Scientist: A lysine on the target sits among a tryptophan, a leucine and a glutamate of this antibody Fv. The target is a ChsH2 C-terminal OB-fold domain-containing protein: MASFEAFACGGCKSLFARRHICCRRCGTPTVLPISLSGRGTLTSFTTIRVPPTVFLGQDPYDIAVIDLDEGLRVTARLMVPEGREAAIGDPAIFDEMLSYGPVFRLI

The starting binder is: VH: EVQLVESGGGLVQPGGSLRLSCAASGFTIGSAWMNWVRQAPGKGLEWVGEININTNYRTTHYAESVKGRFTISRDDSKNSLYLQMNSLKTEDTAVYYCARLVYRRRSSGSDEQYMDPWGQGTTVTVSS VL: DIVMTQTPLSLSVTPGQPASISCKSSQSLTARDGTAFLNWVLQKPGQSPQRLIYEGSNLASGVPDRFSGSGSGTDFTLKISRVEAEDVGVYYCMQFLLSLTFGQGTKLEIK

Here is the predicted structure of the unmutated complex.
């Protein structure tokens, strides 16, 4: 099971998907790398039916907002298993990080 | 269904040791910042210490009043938090709570942070 | 450590009347984005603490709208527009900017 690499403020405990020199919420310089479970809940999604050329062979595809169990919200590509339909509230898990961003799949 | 249940409290003499446990259910204990908070009889809430969420290095921080005497640890396989208390003093007499610090990013753009759940507490009495 | 100072330390209020509790911090709790690292919790008699207000002014789920929070920087206020019997208990402000620290508590009683 892949972990989702993220960052935490050592002071106020805010979470970030990217590293920052200082915490963007409280300003402290103690932003540390952390490994999150990769488990979360689907809070929104939309289907892309006219893909950019780089996604040929993957039509249509979904983009989703995932609320991770730890409280970080991420935008990701959503992989829906064959025979499943996505619904708000469905559990999802981090699959991999690609050049264009993270990929999650429904579970 | 999210619950925290403390145990291990009791009567101990000054200079003694005691280990408190906090069993979590309904969430993975390593997915949240976990805290110990205590309350002496008739007094207010006092933070004891914290342990960070999942990381390669488990960072803890303590209140000055307990630093060097108390140690917080976590056992992910048992989904449990521990407080090892050494060199106990009469002023350590209190009800000890474990509590989760919730962090959530809201759709409105504001974040939400608070302590939830709190356990029911376990009583430690340090007396001759 | 950030010191949190509450006033008053106790209140005795006639039912239906307003109540106000002040909380001052030794340094600013206002984030760069304008949010506050301040919560209010209530401990009812014989119970564990429970969440009341987060980020200075937002009511936690299930909290009646007669409660409100305001303030910024180092000065914060909790108000109850109309005190009811179920509101008795000890109110704490707490900060989570650096570690966690609590105010001394304000005990609310009914006259």
């Amino acid at each position: 099971m892949a972990s989702f690499e993220a960052f935490a403020c050592g002071g106020c405990k805010s979470l970030f998907a990217r590293r920052h020199i200082c915490c963007r919420r409280c300003g402290t310089p103690t932003v540390l790398p952390i490994s999150l479970s990769g488990r979360g809940t689907l809070t929104s999604f939309t289907t892309i039916r006219v893909p950019p050329t780089v996604f040929l062979g993957q039509d249509p595809y979904d983009i989703a907002v995932i609320d991770l169990d730890e409280g970080l919200r991420v935008t990701a590509r959503l992989m829906v298993p064959e025979g499943r339909e996505a619904a708000i509230g469905d559990p999802a898990i981090f699959d991999e990080m690609l050049s264009y961003g993270p990929v999650f799949r429904l579970i | 269904e999210v619950q925290l249940v403390e145990s291990g409290g009791g009567l101990v003499q000054p200079g003694g040791s005691l280990r408190l446990s906090c069993a979590a259910s309904g969430f993975t204990i390593g997915s949240a910042w976990m805290n110990w908070v205590r309350q002496a009889p008739g007094k207010g809430l006092e933070w004891v210490g914290e342990i960070n969420i999942n990381t390669n290095y488990r960072t803890t921080h303590y209140a000055e009043s307990v630093k060097g005497r108390f140690t917080i640890s976590r056992d992910d396989s048992k989904n449990s938090l521990y407080l090892q208390m050494n060199s106990l003093k009469t002023e350590d007499t209190a009800v000890y709570y474990c509590a989760r610090l919730v962090y959530r990013r809201r759709s409105s753009g504001s974040d939400e942070q608070y302590m939830d759940p709190w356990g029911q507490g376990t009583t430690v009495t340090v007396s001759s | 450590d950030i010191v949190m100072t509450q006033t008053p330390l106790s209140l005795s209020v006639t039912p239906g009347q307003p109540a106000s509790i002040s909380c001052k911090s030794s340094q600013s709790l206002t984030a760069r984005d304008g949010t506050a690292f301040l919560n209010w919790v209530l401990q009812k008699p014989g119970q564990s603490p429970q969440r009341l207000i987060y980020e200075g002014s937002n009511l936690a789920s299930g909290v009646p709208d007669r409660f409100s929070g305001s303030g910024s920087g180092t000065d914060f206020t909790l108000k109850i527009s109309r005190v009811e019997a179920e509101d008795v208990g000890v109110y704490y402000c707490m900060q989570f900017l650096l570690s966690l620290t609590f105010g001394q508590g304000t005990k609310l009683e009914i006259k």

Colleague: That is target Lys13, meeting heavy-chain Trp33, Leu101 and Glu50, with each chain numbered sequentially rather than by an antibody scheme. All the structures here are modelled, and the binding effects are predicted from them, not measured.

Scientist: Does heavy-chain I53Y with light-chain D33S reduce affinity for the target?

Colleague: Yes, it sharply reduces predicted affinity. Heavy-chain Ile53 rests against target Leu15 and Ile34, while light-chain Asp33 only grazes target Arg25. Tyrosine may be too bulky for that hydrophobic patch, but the variant has no reliable pose, and neither edit can be blamed alone.

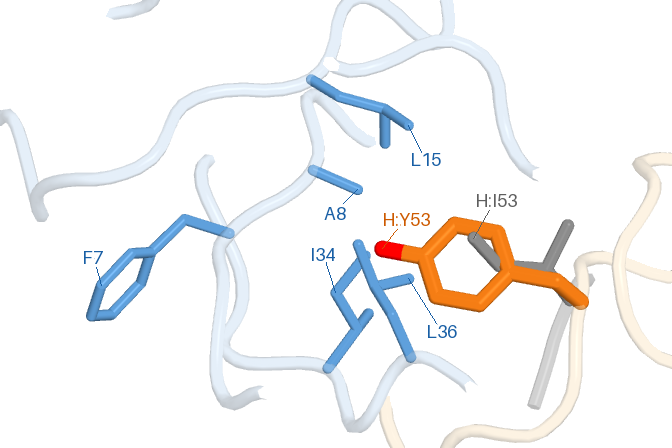
Heavy-chain I53Y is laid onto the earlier pose near target Leu15 and Ile34, with the old side chain gray, the new one orange and target residues blue. Each close-up shows one of several predicted models, with close polar atoms joined by dashes; only those that persist from model to model count as bonds in the text.

Scientist: I'm deciding whether to order heavy-chain Y103D. Does it bind better or worse than the running best?

Colleague: Far worse, by prediction. Heavy-chain Tyr103, in CDR-H3, lies against target Ser14, Leu15 and Gly71. The new contacts are uncertain, but aspartate probably gives up the ring's broad packing surface and puts a charge beside a leucine.

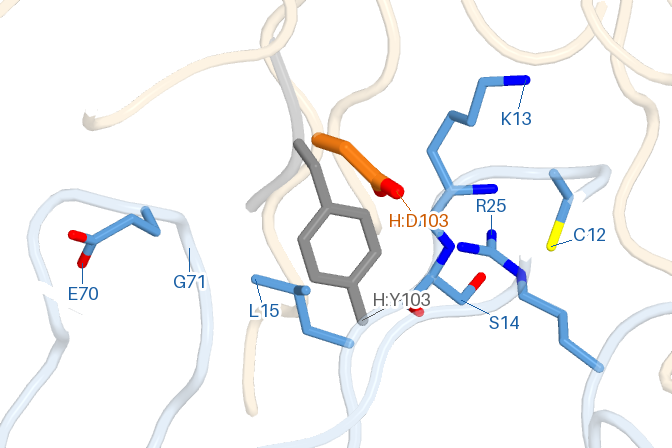
Heavy-chain Y103D is shown with target Ser14, Leu15 and Gly71.

Scientist: Is heavy-chain E50I/R105K a gain or a loss?

Colleague: A large predicted loss. Heavy-chain Glu50 forms a salt bridge with target Lys13, and heavy-chain Arg105 hydrogen-bonds to the backbone of target Leu15 and Gly71 while leaning on Arg73. No dependable pose emerges. Isoleucine cannot pair with a charge, and lysine lacks arginine's branched array of donors, so either could contribute.

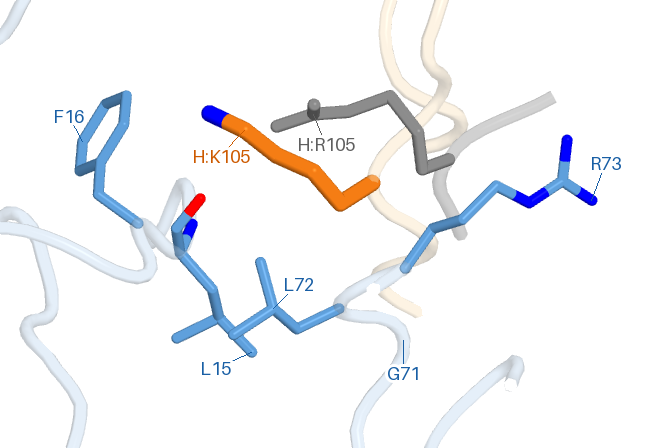
Heavy-chain R105K is laid onto the earlier pose beside target Leu15, Gly71 and Arg73.

Scientist: Does heavy-chain Y103P reduce affinity?

Colleague: Yes, computed affinity falls steeply, and the binder's placement becomes uncertain. Proline removes the ring that covers target Ser14 and Leu15. It also restricts the backbone, which might distort the loop.

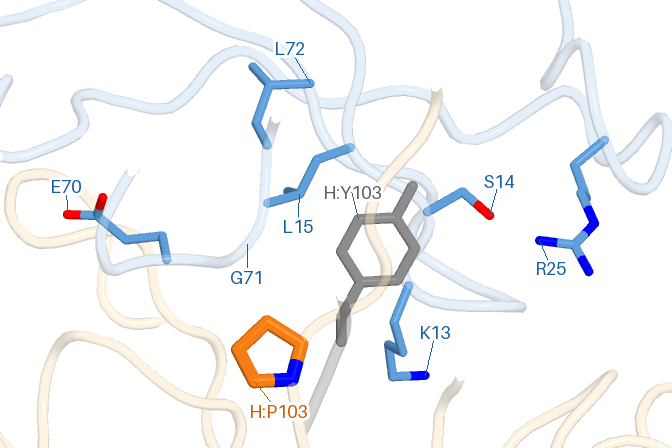
Heavy-chain Y103P is shown near target Ser14, Leu15 and Gly71.

Scientist: Does heavy-chain Y103P/S107G bind better or worse than the running best?

Colleague: Worse; predicted binding drops, though less than with Y103P alone. Heavy-chain Ser107 only brushes target Arg73. A flexible glycine might help the loop accommodate proline, but without a trustworthy pose that is a guess, and the ring is still missing.

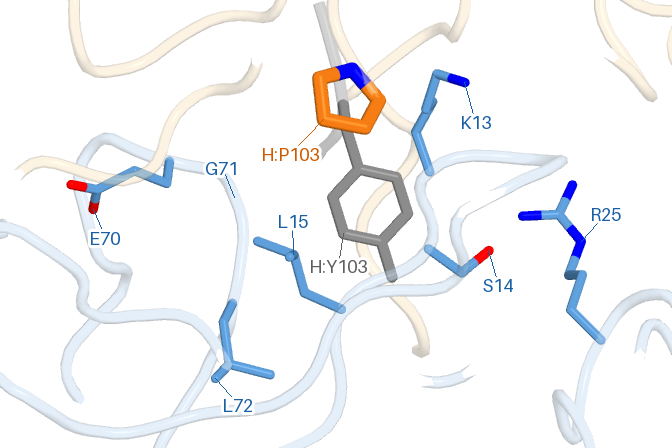
Heavy-chain Y103P, from the paired edit, appears with target Ser14, Leu15 and Gly71.

Scientist: Would you call heavy-chain E50H/R106K a gain or a loss?

Colleague: A severe loss in the predictions, with no settled pose. Heavy-chain Arg106 has only a glancing contact with target Arg73, whereas heavy-chain Glu50 pairs with target Lys13. Histidine offers no negative charge, making it the likelier cause, though the edits aren't separated.

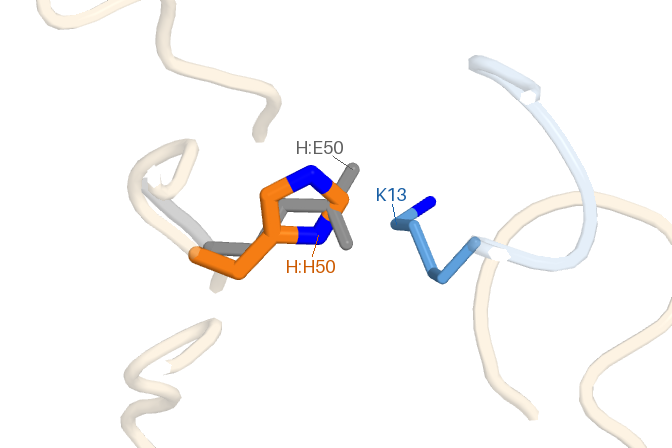
Heavy-chain E50H is laid onto the earlier pose next to target Lys13.

Scientist: Does heavy-chain E50Q alone lower affinity?

Colleague: Yes, it is expected to lower it. Glutamine keeps roughly glutamate's shape but cannot form the salt bridge with target Lys13. Its own contacts are unresolved, yet all the replacements here fit a need for negative charge.

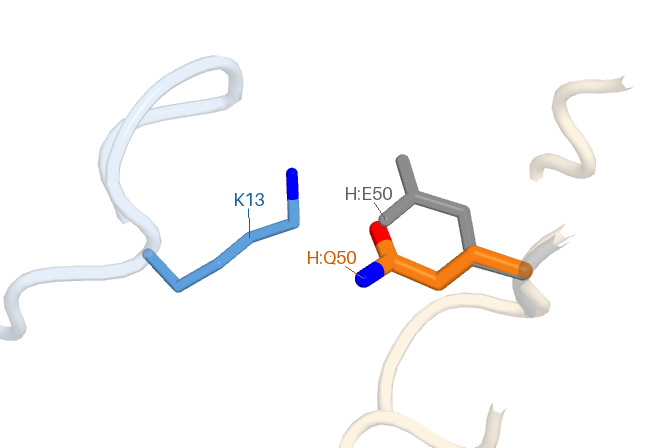
Heavy-chain E50Q is overlaid on the earlier pose beside target Lys13.

Scientist: Suppose I order heavy-chain Y103A with light-chain R32K. Better or worse?

Colleague: Worse in predicted binding, so the starting design remains the running best. Light-chain Arg32 makes a backbone-to-backbone hydrogen bond with target Arg25 and touches Gly27. Lysine could in principle keep that bond, while alanine cannot replace the heavy-chain tyrosine's ring. I suspect the ring, but the variant has no reliable pose to check.

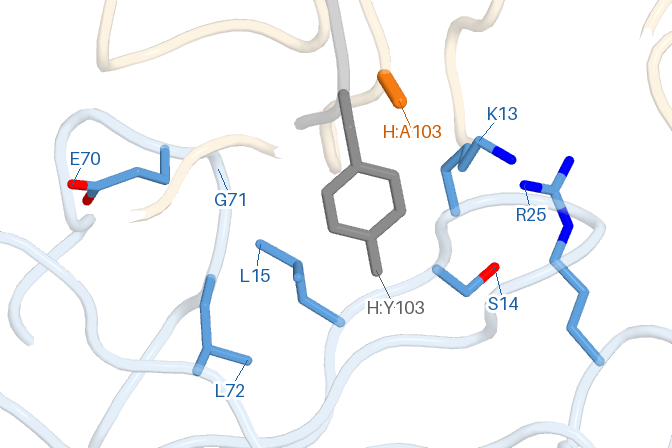
Heavy-chain Y103A is shown with target Ser14, Leu15 and Gly71.

Scientist: Is light-chain L98Q a gain or a loss?

Colleague: A predicted gain, and it becomes the running best. Light-chain Leu98, in CDR-L3, has no consistent target contact, and glutamine just grazes target Gly11. Meanwhile, heavy-chain Asp111 loses its salt bridge with target Arg25. A polar side chain may suit this edge of the site, but the contacts don't explain the gain.

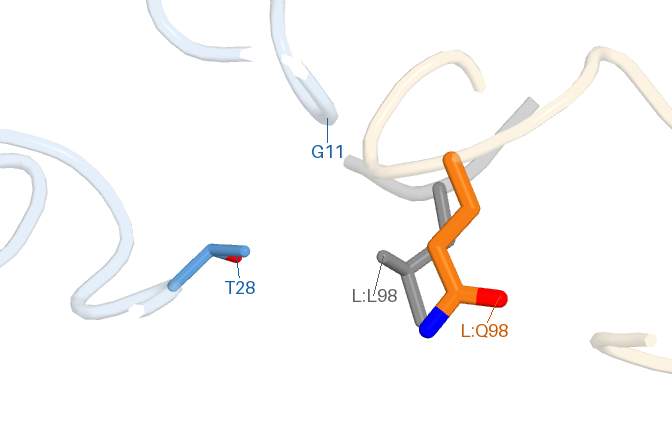
Light-chain L98Q is shown near target Gly11 and Thr28.

Scientist: With that carried forward, does heavy-chain T55E/N56G reduce affinity?

Colleague: No, modelled affinity stays about the same, and the pair isn't kept. In CDR-H2, glutamate at heavy-chain position 55 retains the backbone-to-backbone bond with target Ser35 and the packing against Leu36 and Ser37. The threonine's other contacts with target Ser35 go, as does the hydrogen bond from heavy-chain Asn56, whose replacement hardly reaches that serine. The backbone pairing may matter more than these side chains.

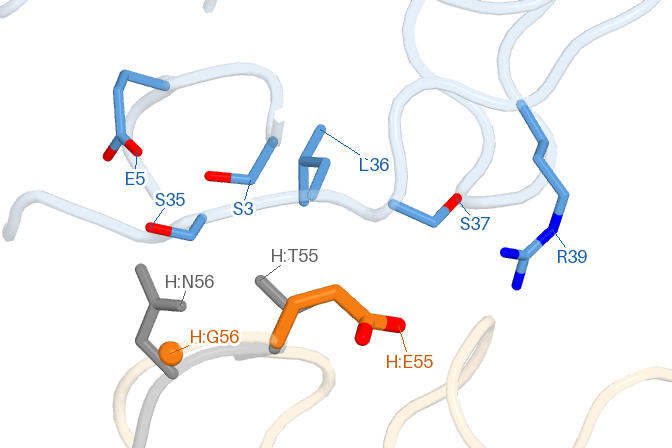
Heavy-chain T55E/N56G is shown along target Ser35, Leu36 and Ser37.

Scientist: Does heavy-chain T28W/Q113E bind better or worse than the running best?

Colleague: Worse; computed binding drops. Tryptophan reaches target Ser37, where heavy-chain Thr28 has no lasting contact. Heavy-chain Gln113 hydrogen-bonds to target Arg25 and the backbone of Cys12; glutamate makes a salt bridge with that arginine but loses the backbone bond. That bond may be worth more than the added contacts, though the tryptophan could also be responsible.

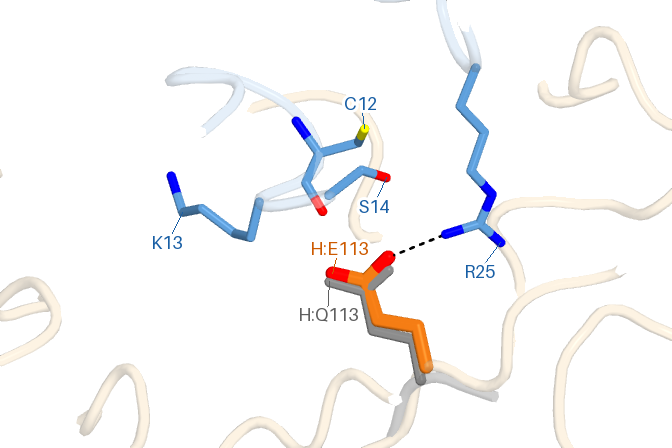
Heavy-chain Q113E is shown with target Cys12 and Arg25.

Scientist: And heavy-chain N54I, gain or loss?

Colleague: A predicted loss. Heavy-chain Asn54 nestles against target Ile34 and Ser35 and hydrogen-bonds to the latter's backbone. Isoleucine holds no steady contact, which suggests that the polar amide anchors this part of the loop, even beside a hydrophobic neighbour.

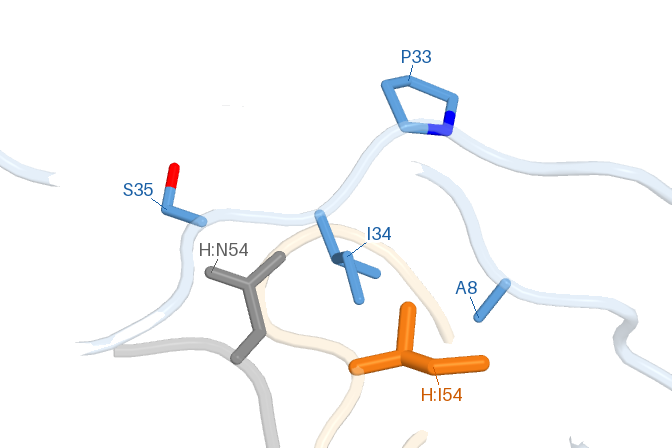
Heavy-chain N54I is shown near target Pro33, Ile34 and Ser35.

Scientist: Does heavy-chain N54P with light-chain L97H reduce affinity?

Colleague: Yes, the prediction is weaker binding. Proline only skims target Ser35. Histidine still touches target Cys26 but loses the backbone bond that light-chain Leu97 makes with target Cys12. Elsewhere, heavy-chain Ile53 and Leu101 come away from target Leu15 and Lys13, respectively. Heavy-chain Ser31 gains a hydrogen bond to target Glu70, and heavy-chain Asp111 regains its salt bridge, apparently without making up the difference.

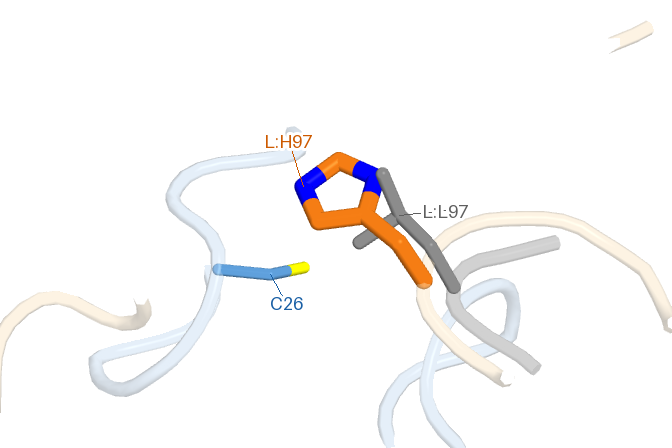
Light-chain L97H is shown beside target Cys26.

Scientist: I'm considering heavy-chain I53L/R105Q. Better or worse?

Colleague: Better; predicted binding improves, making this the running best. Going into this step, heavy-chain Ile53 touches target Leu15, Ile34, Leu36 and Glu70, and leucine keeps only Glu70. Heavy-chain Gln105 preserves the bonds to the backbone of target Leu15 and Gly71, adds one to that of Arg73, and shifts its packing from target Arg73 to Leu72. A neutral amide may suit a spot beside an arginine better than another positive charge does, but the gain belongs to the pair.

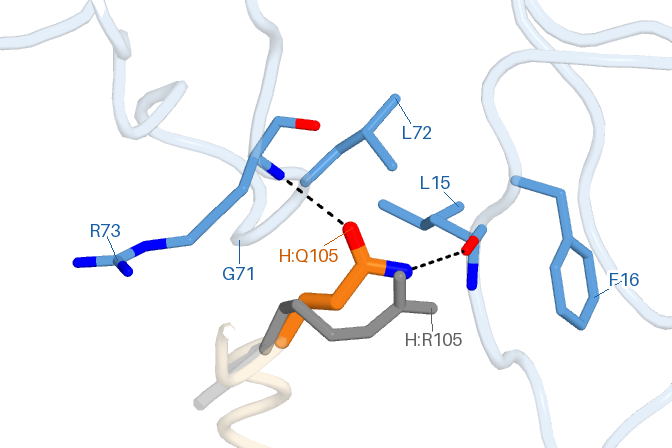
Heavy-chain R105Q is shown with target Leu15, Gly71, Leu72 and Arg73.

Scientist: Is heavy-chain D111V with light-chain E55D a gain or a loss?

Colleague: A computed gain, and both are kept. Valine lies against target Arg25 as the heavy-chain aspartate does, while shortening light-chain Glu55 removes its salt bridge to that arginine. Target Arg73 gains packing from heavy-chain Gln105 and loses a hydrogen bond from heavy-chain Ser107. Valine may suit the aliphatic stem of target Arg25, but the contacts leave the gain largely unexplained.

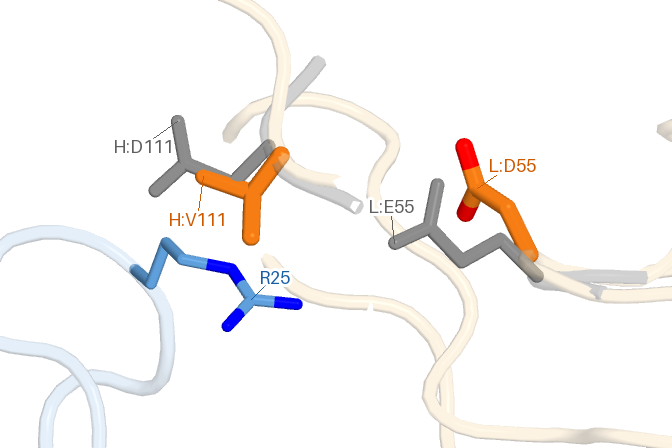
Heavy-chain D111V and light-chain E55D are shown with target Arg25.

Scientist: Which design comes out best overall?

Colleague: The one carrying heavy-chain I53L/R105Q/D111V and light-chain E55D/L98Q. Its interface is confidently modelled, and it is predicted to bind far better than the start: VH: EVQLVESGGGLVQPGGSLRLSCAASGFTIGSAWMNWVRQAPGKGLEWVGEINLNTNYRTTHYAESVKGRFTISRDDSKNSLYLQMNSLKTEDTAVYYCARLVYRQRSSGSVEQYMDPWGQGTTVTVSS VL: DIVMTQTPLSLSVTPGQPASISCKSSQSLTARDGTAFLNWVLQKPGQSPQRLIYDGSNLASGVPDRFSGSGSGTDFTLKISRVEAEDVGVYYCMQFLQSLTFGQGTKLEIK

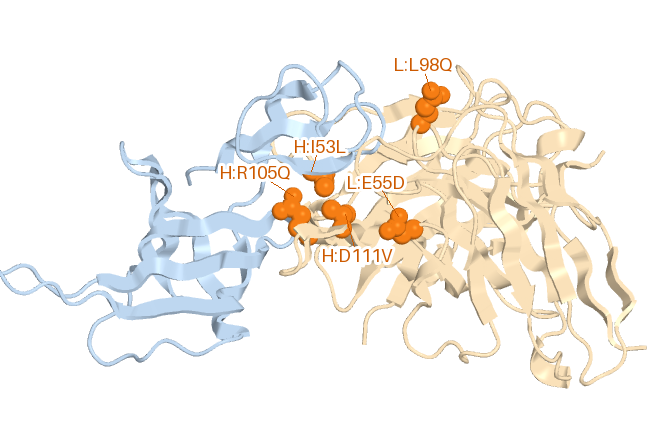
The whole final complex shows the target in pale blue and the binder in pale orange, with side chains that differ from the start as orange spheres.

Scientist: So what does this target want from a binder?

Colleague: The predictions favor a negative charge at heavy-chain Glu50 for target Lys13, and the ring of heavy-chain Tyr103 over target Ser14, Leu15 and Gly71. They also favor amides that reach the target's backbone: heavy-chain Asn54 and, on evidence from paired edits, Gln105 and Gln113. Light-chain Phe37 and Leu97 supply packing around target Cys12 and Cys26, and glutamine is preferred to leucine at light-chain position 98.

Around target Arg25, packing and a hydrogen bond appear sufficient without a salt bridge. Avoid neutralizing heavy-chain Glu50, stripping the ring from heavy-chain Tyr103, or making heavy-chain Asn54 hydrophobic.